A protein surface made of exposed nonpolar side chains and open loop backbone poses two chemical problems at once: a binder must cover the former while replacing the hydrogen bonds that the latter makes with water. The site studied here, on DNA polymerase III subunit delta from Flavobacteriales, combined both features with a short acidic loop. The binder was a nanobody of 113 residues.

The target sequence, possibly a single domain of the protein, was: MSPVESLIKDIKNKNYKPIYFLAGDEPFFIDQVTDLLEESILPEEEKGFNQTIVYGQDVEIGQLIGMARQYPMGAEKAVVIVKEAQHLSRTIDQLEMYVNQVQESTVLIINYKGNSLDKRKKIYKVLNEKGYYHEFKKIYESEIPVWIEQKVAASQFKIEPKAKFLLTDYVGADLSRLNNELEKLFRLIISKKTSELVKITMFLS

The starting nanobody was: EVQLVESGGGVVQPGGSLRLSCVASRIRFPPLLMAWYRQTPGNQRDWLATININGQTMYADSVKGRFTVSRDNAKNTVYLQMNSLRPEDTALYYCRDFLLDYWGQGTLVTVSS

Here is the predicted structure of the unmutated complex.
């Protein structure tokens, strides 16, 4: 099971960590995990008062820590999502104080896109030791056919080698676009009640 | 830094009404989650009501049906409409930016005959 698949399984089983530090240069995986957490942790009626989405360029690290320490209102959990947190890179080390004394009722989700933490620094070591650090790297175009095959198999379909090749050539390494095209095909196949080999033959244009 | 200024307090008879205002300034984005509290001497601040950016509200049981919180995002202002006031509503009233933990200086409400 891939690291992304293992993380998604834990979230679907409602086994939440208090911090998800999602780093790296593949935003598709970072967004996939963030979207799942956003859907999983709080029922919709609790989100208006207990889910906060901010951008790294709009807050300072001390304000972020203060937000994370607040108790939820009429709920068991609060969720704080920091998008574009790479804009906090100059002060991110200060997060160490929060990592060492978390608010257990808060799930803090940090989207640290395009960057990774310096593995020599205490913040990385503390996050990694506690299992809060996850790094997602771009995959090479040569790895795309394997990724497609794994995605298709996880949805309980099969894909012909020719279709896998064509989709790779058509889209390349854009995982968001690949995912969207595959999901469209899965919906089409389900609507036609086909349970067998998937053929990607729609448009030759 | 964010600055919150309350206004609208005063002296009113039991059964009367007041409307409090809280203006936010020095902000980088509209306040996401604003709350009203009140405090009597020697006691901790009591939560009364909260309003989010979309206008959804929550109220303490002690004020449900009598107090209404609202907001005008164009003016970065939150209001507390207080109706059917009672002597026990006498307090110093504060607004708070809940997420950033900024407080105003308070505005005094006195309900007496």

Residues were numbered sequentially along each chain, without an antibody numbering scheme. Every structure and binding outcome described here was computed, and none was measured. In each round, a script mutated the best design so far, termed the parent.

In the starting model, the nanobody's first binding loop, CDR1, touched target Gln57, Asp58 and Phe49. CDR2 lay against target Gly48, Phe49 and Met73, while CDR3 reached target Thr52, Gln63, Met67, Gln70 and Met73.

## Round 1

Together, p.Leu33Met in CDR1 and p.Arg96Met in CDR3 were predicted to diminish binding sharply. In the parent, Leu33 rested on target Phe49 and Arg96 hydrogen-bonded to target Gln70. The variant could not be placed reliably. Methionine is more flexible than leucine and lacks arginine's hydrogen-bond donors, so either mutation could have been responsible.

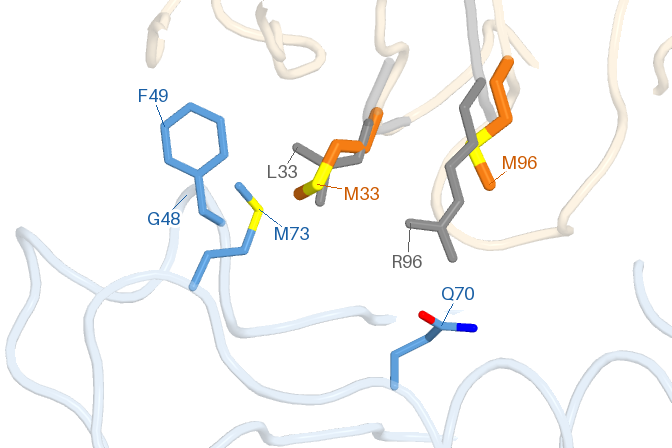
The mutations p.Leu33Met and p.Arg96Met, with old side chains in gray, new ones in orange, and target Gly48, Phe49, Gln70 and Met73 in blue. Throughout, dashed lines are the polar contacts of just the one model drawn; some don't hold up in repeat predictions, and the text doesn't count them.

## Round 2

With p.Thr50Trp in CDR2 and p.Phe98His in CDR3, predicted affinity was lower. Both positions still touched target Met73, and position 50 kept target Phe49. Among other changes, binder Trp47 lost target Met73, and binder Arg28 exchanged its hydrogen bond to the target Gln57 backbone for a salt bridge with target Glu60. Added bulk or polarity may have suited the nonpolar patch less well.

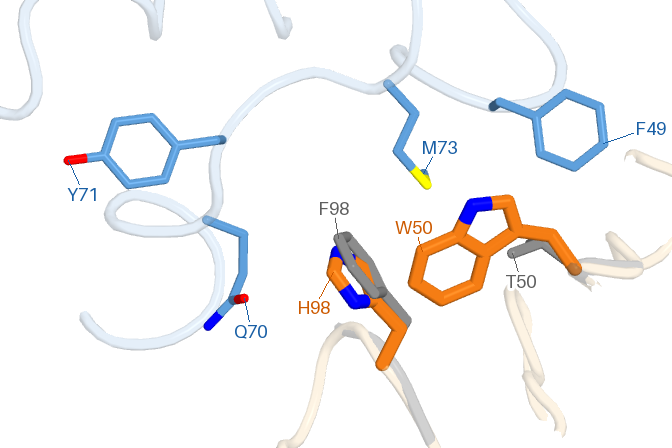
The mutations p.Thr50Trp and p.Phe98His beside target Phe49, Gln70, Tyr71 and Met73.

## Round 3

The pair p.Gln56Glu in CDR2 and p.Phe98Trp left predicted affinity about the same, and the parent was retained. The new residues kept the old contacts with target Phe49 and Met73, respectively, although binder Arg28 lost its hydrogen bond to target Gln57. A negative charge and a larger ring appeared tolerable together.

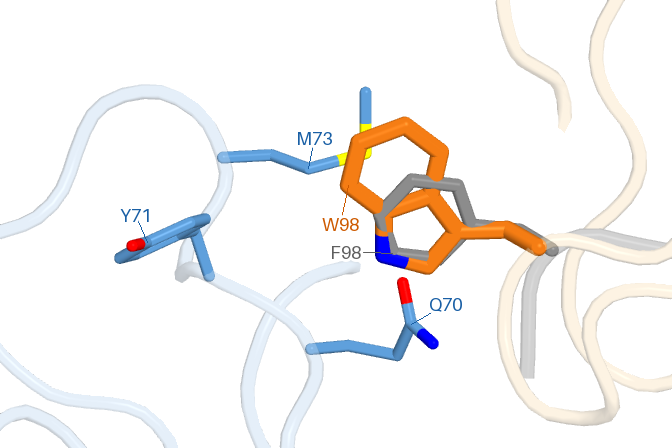
The mutation p.Phe98Trp beside target Gln70, Tyr71 and Met73.

## Round 4

Combining p.Leu33Gly with p.Tyr102Phe in CDR3 gave much lower predicted affinity, with no dependable binding geometry. Binder Leu33 had lain against target Phe49, whereas Tyr102 only grazed target Gln63. Loss of the leucine side chain therefore seemed the likelier cause, though it was not tested alone.

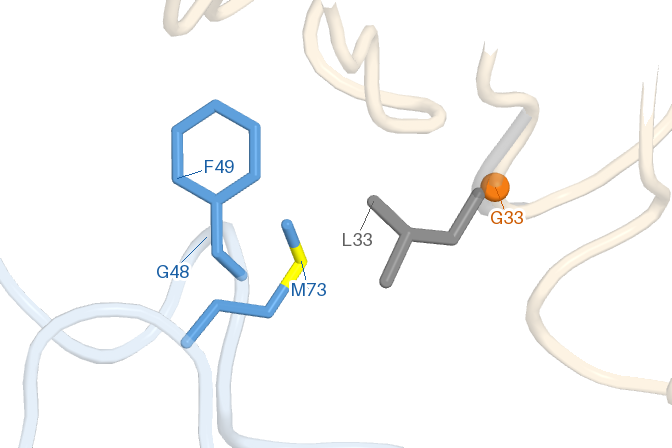
The mutation p.Leu33Gly, overlaid on the parent's pose, with target Gly48, Phe49 and Met73.

## Round 5

On its own, p.Met58Tyr in CDR2 was predicted to diminish binding greatly. Binder Met58 had contacted target Phe49, and no convincing complex emerged with tyrosine. In this parent, a rigid ring may not have fitted where a flexible chain did.

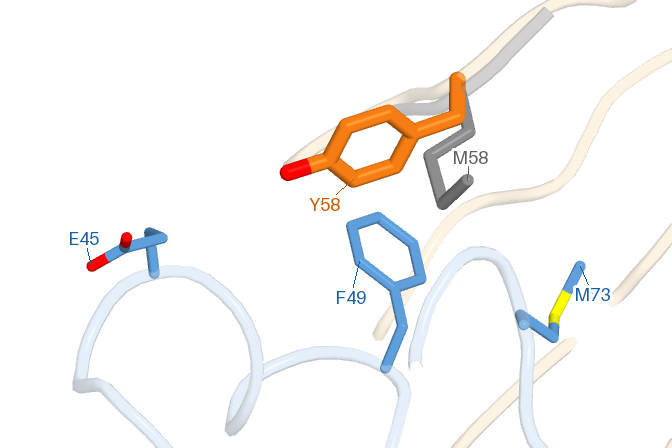
The mutation p.Met58Tyr, overlaid on the parent's pose, with target Glu45, Phe49 and Met73.

## Round 6

Predicted affinity was far lower after p.Arg96Leu and p.Phe98Asp, and the nanobody's placement became uncertain. Leucine could not reproduce the hydrogen bond from binder Arg96 to target Gln70, and aspartate put a charge where Phe98 had met target Met73. Burying a carboxylate against methionine is generally costly, but the two effects were not separated.

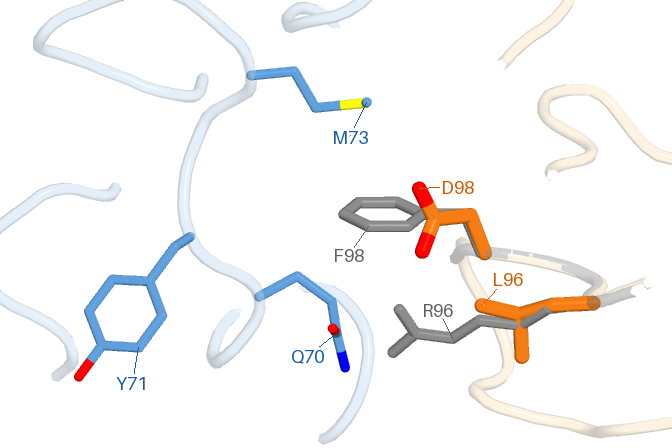
The mutations p.Arg96Leu and p.Phe98Asp, overlaid on the parent's pose, with target Gln70, Tyr71 and Met73.

## Round 7

The CDR2 mutation p.Thr57Val was predicted to boost binding and was carried forward. It replaced a hydroxyl with a methyl group, yet both residues only brushed target Phe49, so local contacts did not explain the gain. Binder Arg28 traded its hydrogen bond to target Gln57 for a salt bridge with target Glu60, but the same exchange had accompanied a loss in round 2.

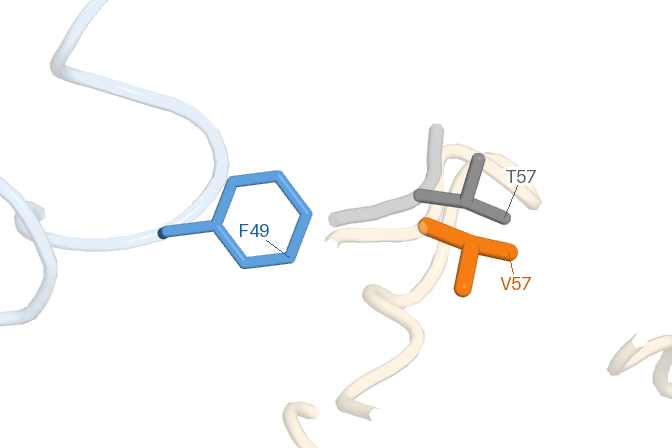
The mutation p.Thr57Val beside target Phe49.

## Round 8

Repeated in the new parent, p.Met58Tyr again gave much lower predicted affinity. Binder Met58 had by then been touching both target Phe49 and Met73, while the variant had no reliable pose. The neighboring valine evidently did not suffice to accommodate the ring.

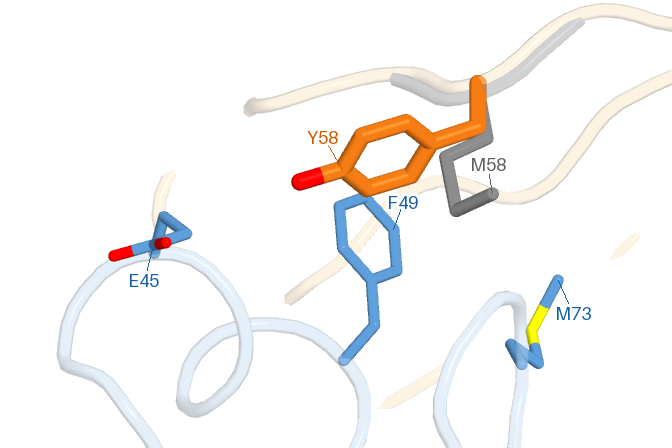
The mutation p.Met58Tyr, superimposed on the parent's pose, near target Glu45, Phe49 and Met73.

## Round 9

The combination of p.Phe29Val in CDR1 and p.Asn52Ile in CDR2 was predicted to diminish binding severely, leaving the complex poorly defined. Binder Phe29 had covered target Asp58 and Val59, and Asn52 had hydrogen-bonded to the target Gly48 backbone. Valine offers less surface and isoleucine has no polar side-chain group, so both losses were plausible contributors.

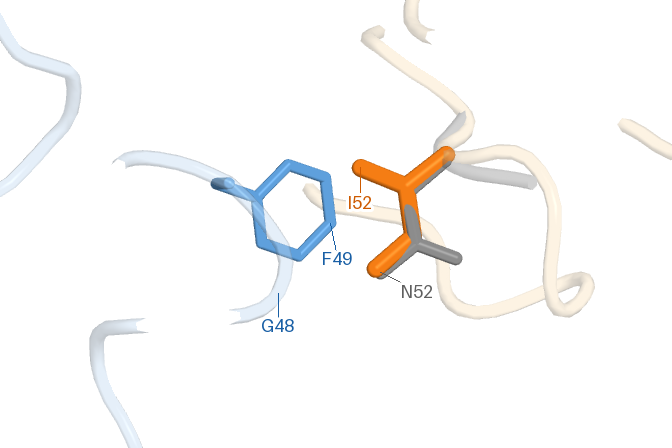
The mutation p.Asn52Ile, overlaid on the parent's pose, with target Gly48 and Phe49.

## Round 10

With p.Asn52His alone, predicted affinity was far lower. The parent's asparagine had nestled against target Gly48 and Phe49 while bonding to the Gly48 backbone; the variant's contacts could not be assigned with confidence. Because histidine can also form hydrogen bonds, the result suggested that the small amide's size and geometry mattered.

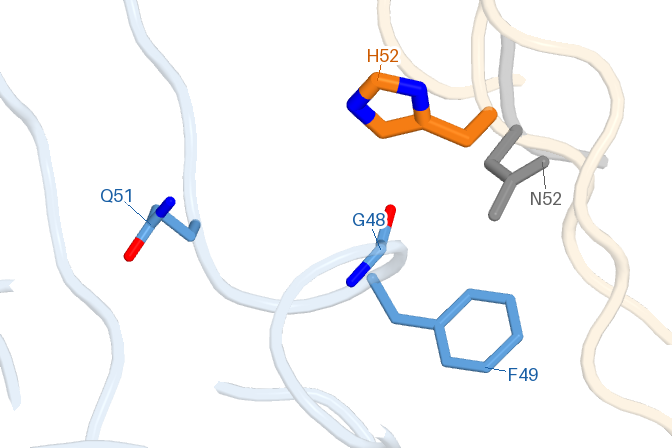
The mutation p.Asn52His beside target Gly48, Phe49 and Gln51.

## Round 11

Pairing p.Met58Tyr with p.Leu100Trp in CDR3 made predicted affinity much lower and yielded no trustworthy pose. Binder Met58 had contacted target Phe49 and Met73, and Leu100 had lain on the target helix at Gln63 and Met67. Since the tyrosine alone had already been damaging, little could be inferred about the tryptophan.

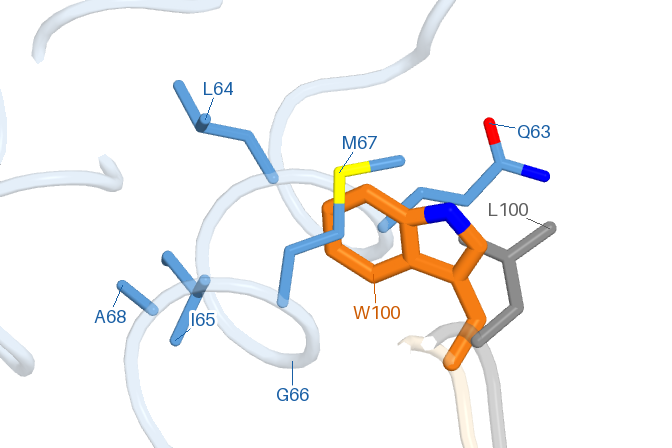
The mutation p.Leu100Trp, overlaid on the parent's pose, with target Gln63 through Ala68.

## Round 12

Introduced together, p.Gln56Tyr and p.Met58Tyr were predicted to boost binding, and the variant became the parent. Binder Tyr56 added target Gly48 to the existing Phe49 contact, while Tyr58 kept target Phe49 and Met73 and reached Gly74. Flat rings can lie close to the backbone at glycines, which may have favored this arrangement.

The pose also shifted. Binder Phe29 gained target Gln57 and Glu60, and binder Leu32 gained target Val59, whereas binder Phe98, Leu99 and Leu100 drew away from target Met73, Thr52 and Gln63, respectively. Tyr56 plausibly allowed a pose with room for Tyr58, although it was never tested alone.

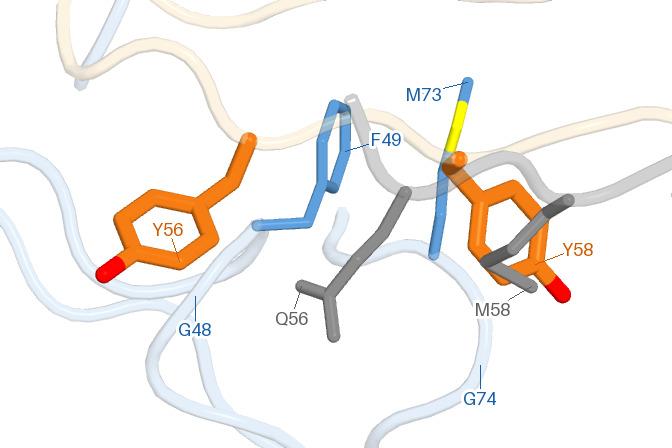
The mutations p.Gln56Tyr and p.Met58Tyr beside target Gly48, Phe49, Met73 and Gly74.

## Round 13

Predicted affinity was essentially unchanged by p.Phe98Tyr, which was not kept. Binder Phe98 had only skimmed target Gln70 and Met73, and tyrosine sat more closely against Met73 without evident benefit. As in round 3, the position seemed to accept another large aromatic residue.

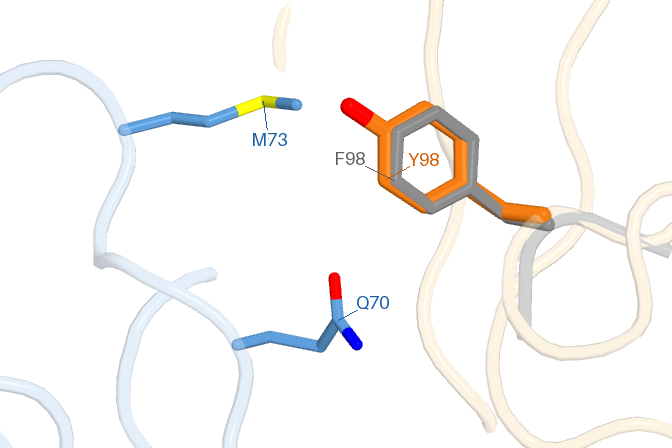
The mutation p.Phe98Tyr beside target Gln70 and Met73.

## Round 14

With p.Phe29Tyr and the CDR3 mutation p.Leu99Ile, predicted affinity was higher, and both were carried forward. Binder Tyr29 preserved the ring's contacts with target Gln57 through Glu60 and added a hydrogen bond to the Gln57 backbone. Binder Ile99 stayed on target Gly66 and Met67 but lost Gln70. The new bond offered a plausible explanation, though isoleucine's different branching could also have helped.

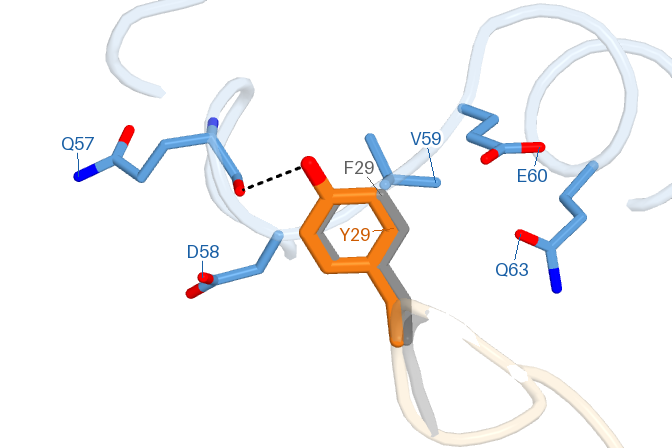
The mutation p.Phe29Tyr beside target Gln57 through Glu60 and Gln63.

## Round 15

The single mutation p.Tyr29Gly was predicted to diminish binding greatly. The hydrogen bond and packing along target Gln57 through Glu60 gave way to a marginal contact with Asp58, and binder Asn54 lost its bond to the target Ile53 backbone. New contacts from binder Arg28 and Ile99 did not compensate, suggesting that the ring had anchored CDR1.

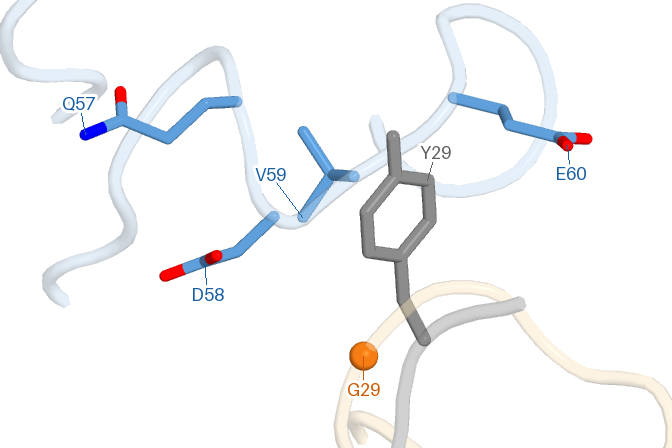
The mutation p.Tyr29Gly beside target Gln57, Asp58, Val59 and Glu60.

## Round 16

After p.Asn52Asp and p.Tyr58Phe, predicted affinity was far lower, and the binding mode was unresolved. Binder Asn52 had bonded to the backbone of target Gly48 and Phe49, while Tyr58 had covered target Phe49, Met73 and Gly74. Both mutations roughly preserved shape but removed a hydrogen-bond donor, and aspartate added a charge. Round 10 made position 52 the stronger suspect, without excluding the lost hydroxyl.

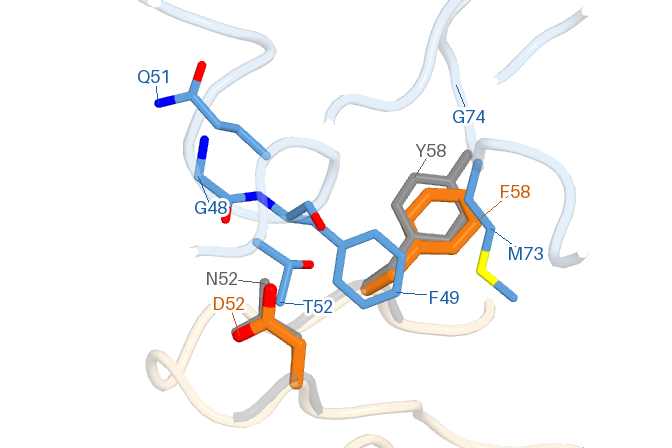
The mutations p.Asn52Asp and p.Tyr58Phe, overlaid on the parent's pose, with target Gly48, Phe49, Met73 and Gly74.

## Round 17

The pair p.Tyr56Met and p.Ile99Asn was predicted to diminish binding sharply, and no reliable complex was obtained. The first removed a ring from target Gly48 and Phe49; the second put a polar amide where isoleucine had met target Gly66 and Met67. Either could have disrupted nonpolar packing.

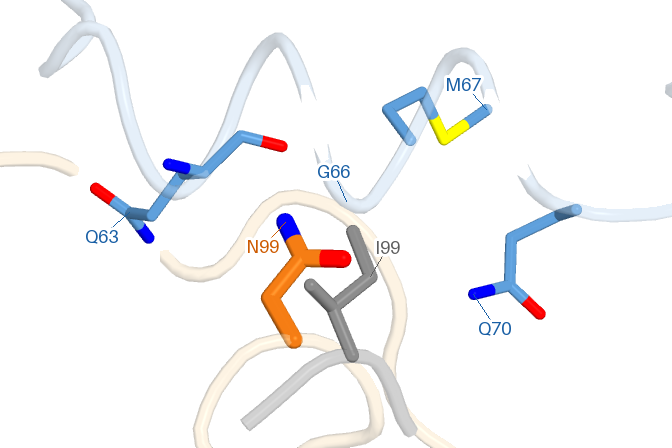
The mutation p.Ile99Asn, overlaid on the parent's pose, with target Gln63, Gly66, Met67 and Gln70.

## The final design

The best design arose in round 14 and carried p.Phe29Tyr, p.Gln56Tyr, p.Thr57Val, p.Met58Tyr and p.Leu99Ile. Its predicted affinity was far higher than that of the starting nanobody, and its interface was modelled with confidence.

Its sequence was: EVQLVESGGGVVQPGGSLRLSCVASRIRYPPLLMAWYRQTPGNQRDWLATININGYVYYADSVKGRFTVSRDNAKNTVYLQMNSLRPEDTALYYCRDFILDYWGQGTLVTVSS

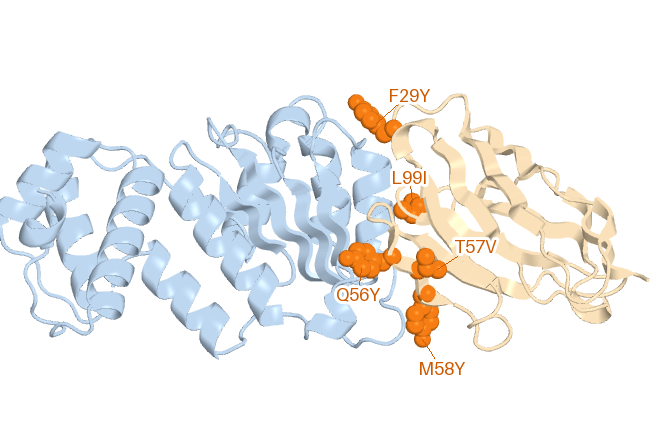
The whole final complex, with the target in pale blue, the nanobody in pale orange, and side chains that differ from the start as orange spheres.

The predictions favored a binder that surrounded target Phe49 and Met73 while hydrogen-bonding to nearby backbone. Binder Leu33, Thr50, Tyr56 and Tyr58 supplied the packing, and the small neutral amides Asn52 and Asn54 supplied the bonds. Valine was preferred to threonine at binder position 57, for unclear reasons. The target's acidic loop was best served by an aromatic ring at binder position 29, with tyrosine also bonding to its backbone. Aliphatic binder residues Leu32 and Ile99 covered the target helix around Met67, and binder position 98 accepted large aromatic side chains.

The predictions argued against glycine at binder position 29, histidine at 52, and Tyr58 without Tyr56. On the weaker evidence of paired mutations, they also disfavored other replacements of binder Asn52, removal of Leu33, Tyr56 or Arg96, a bulky residue at 50, and polar or charged side chains such as aspartate and asparagine at 98 and 99.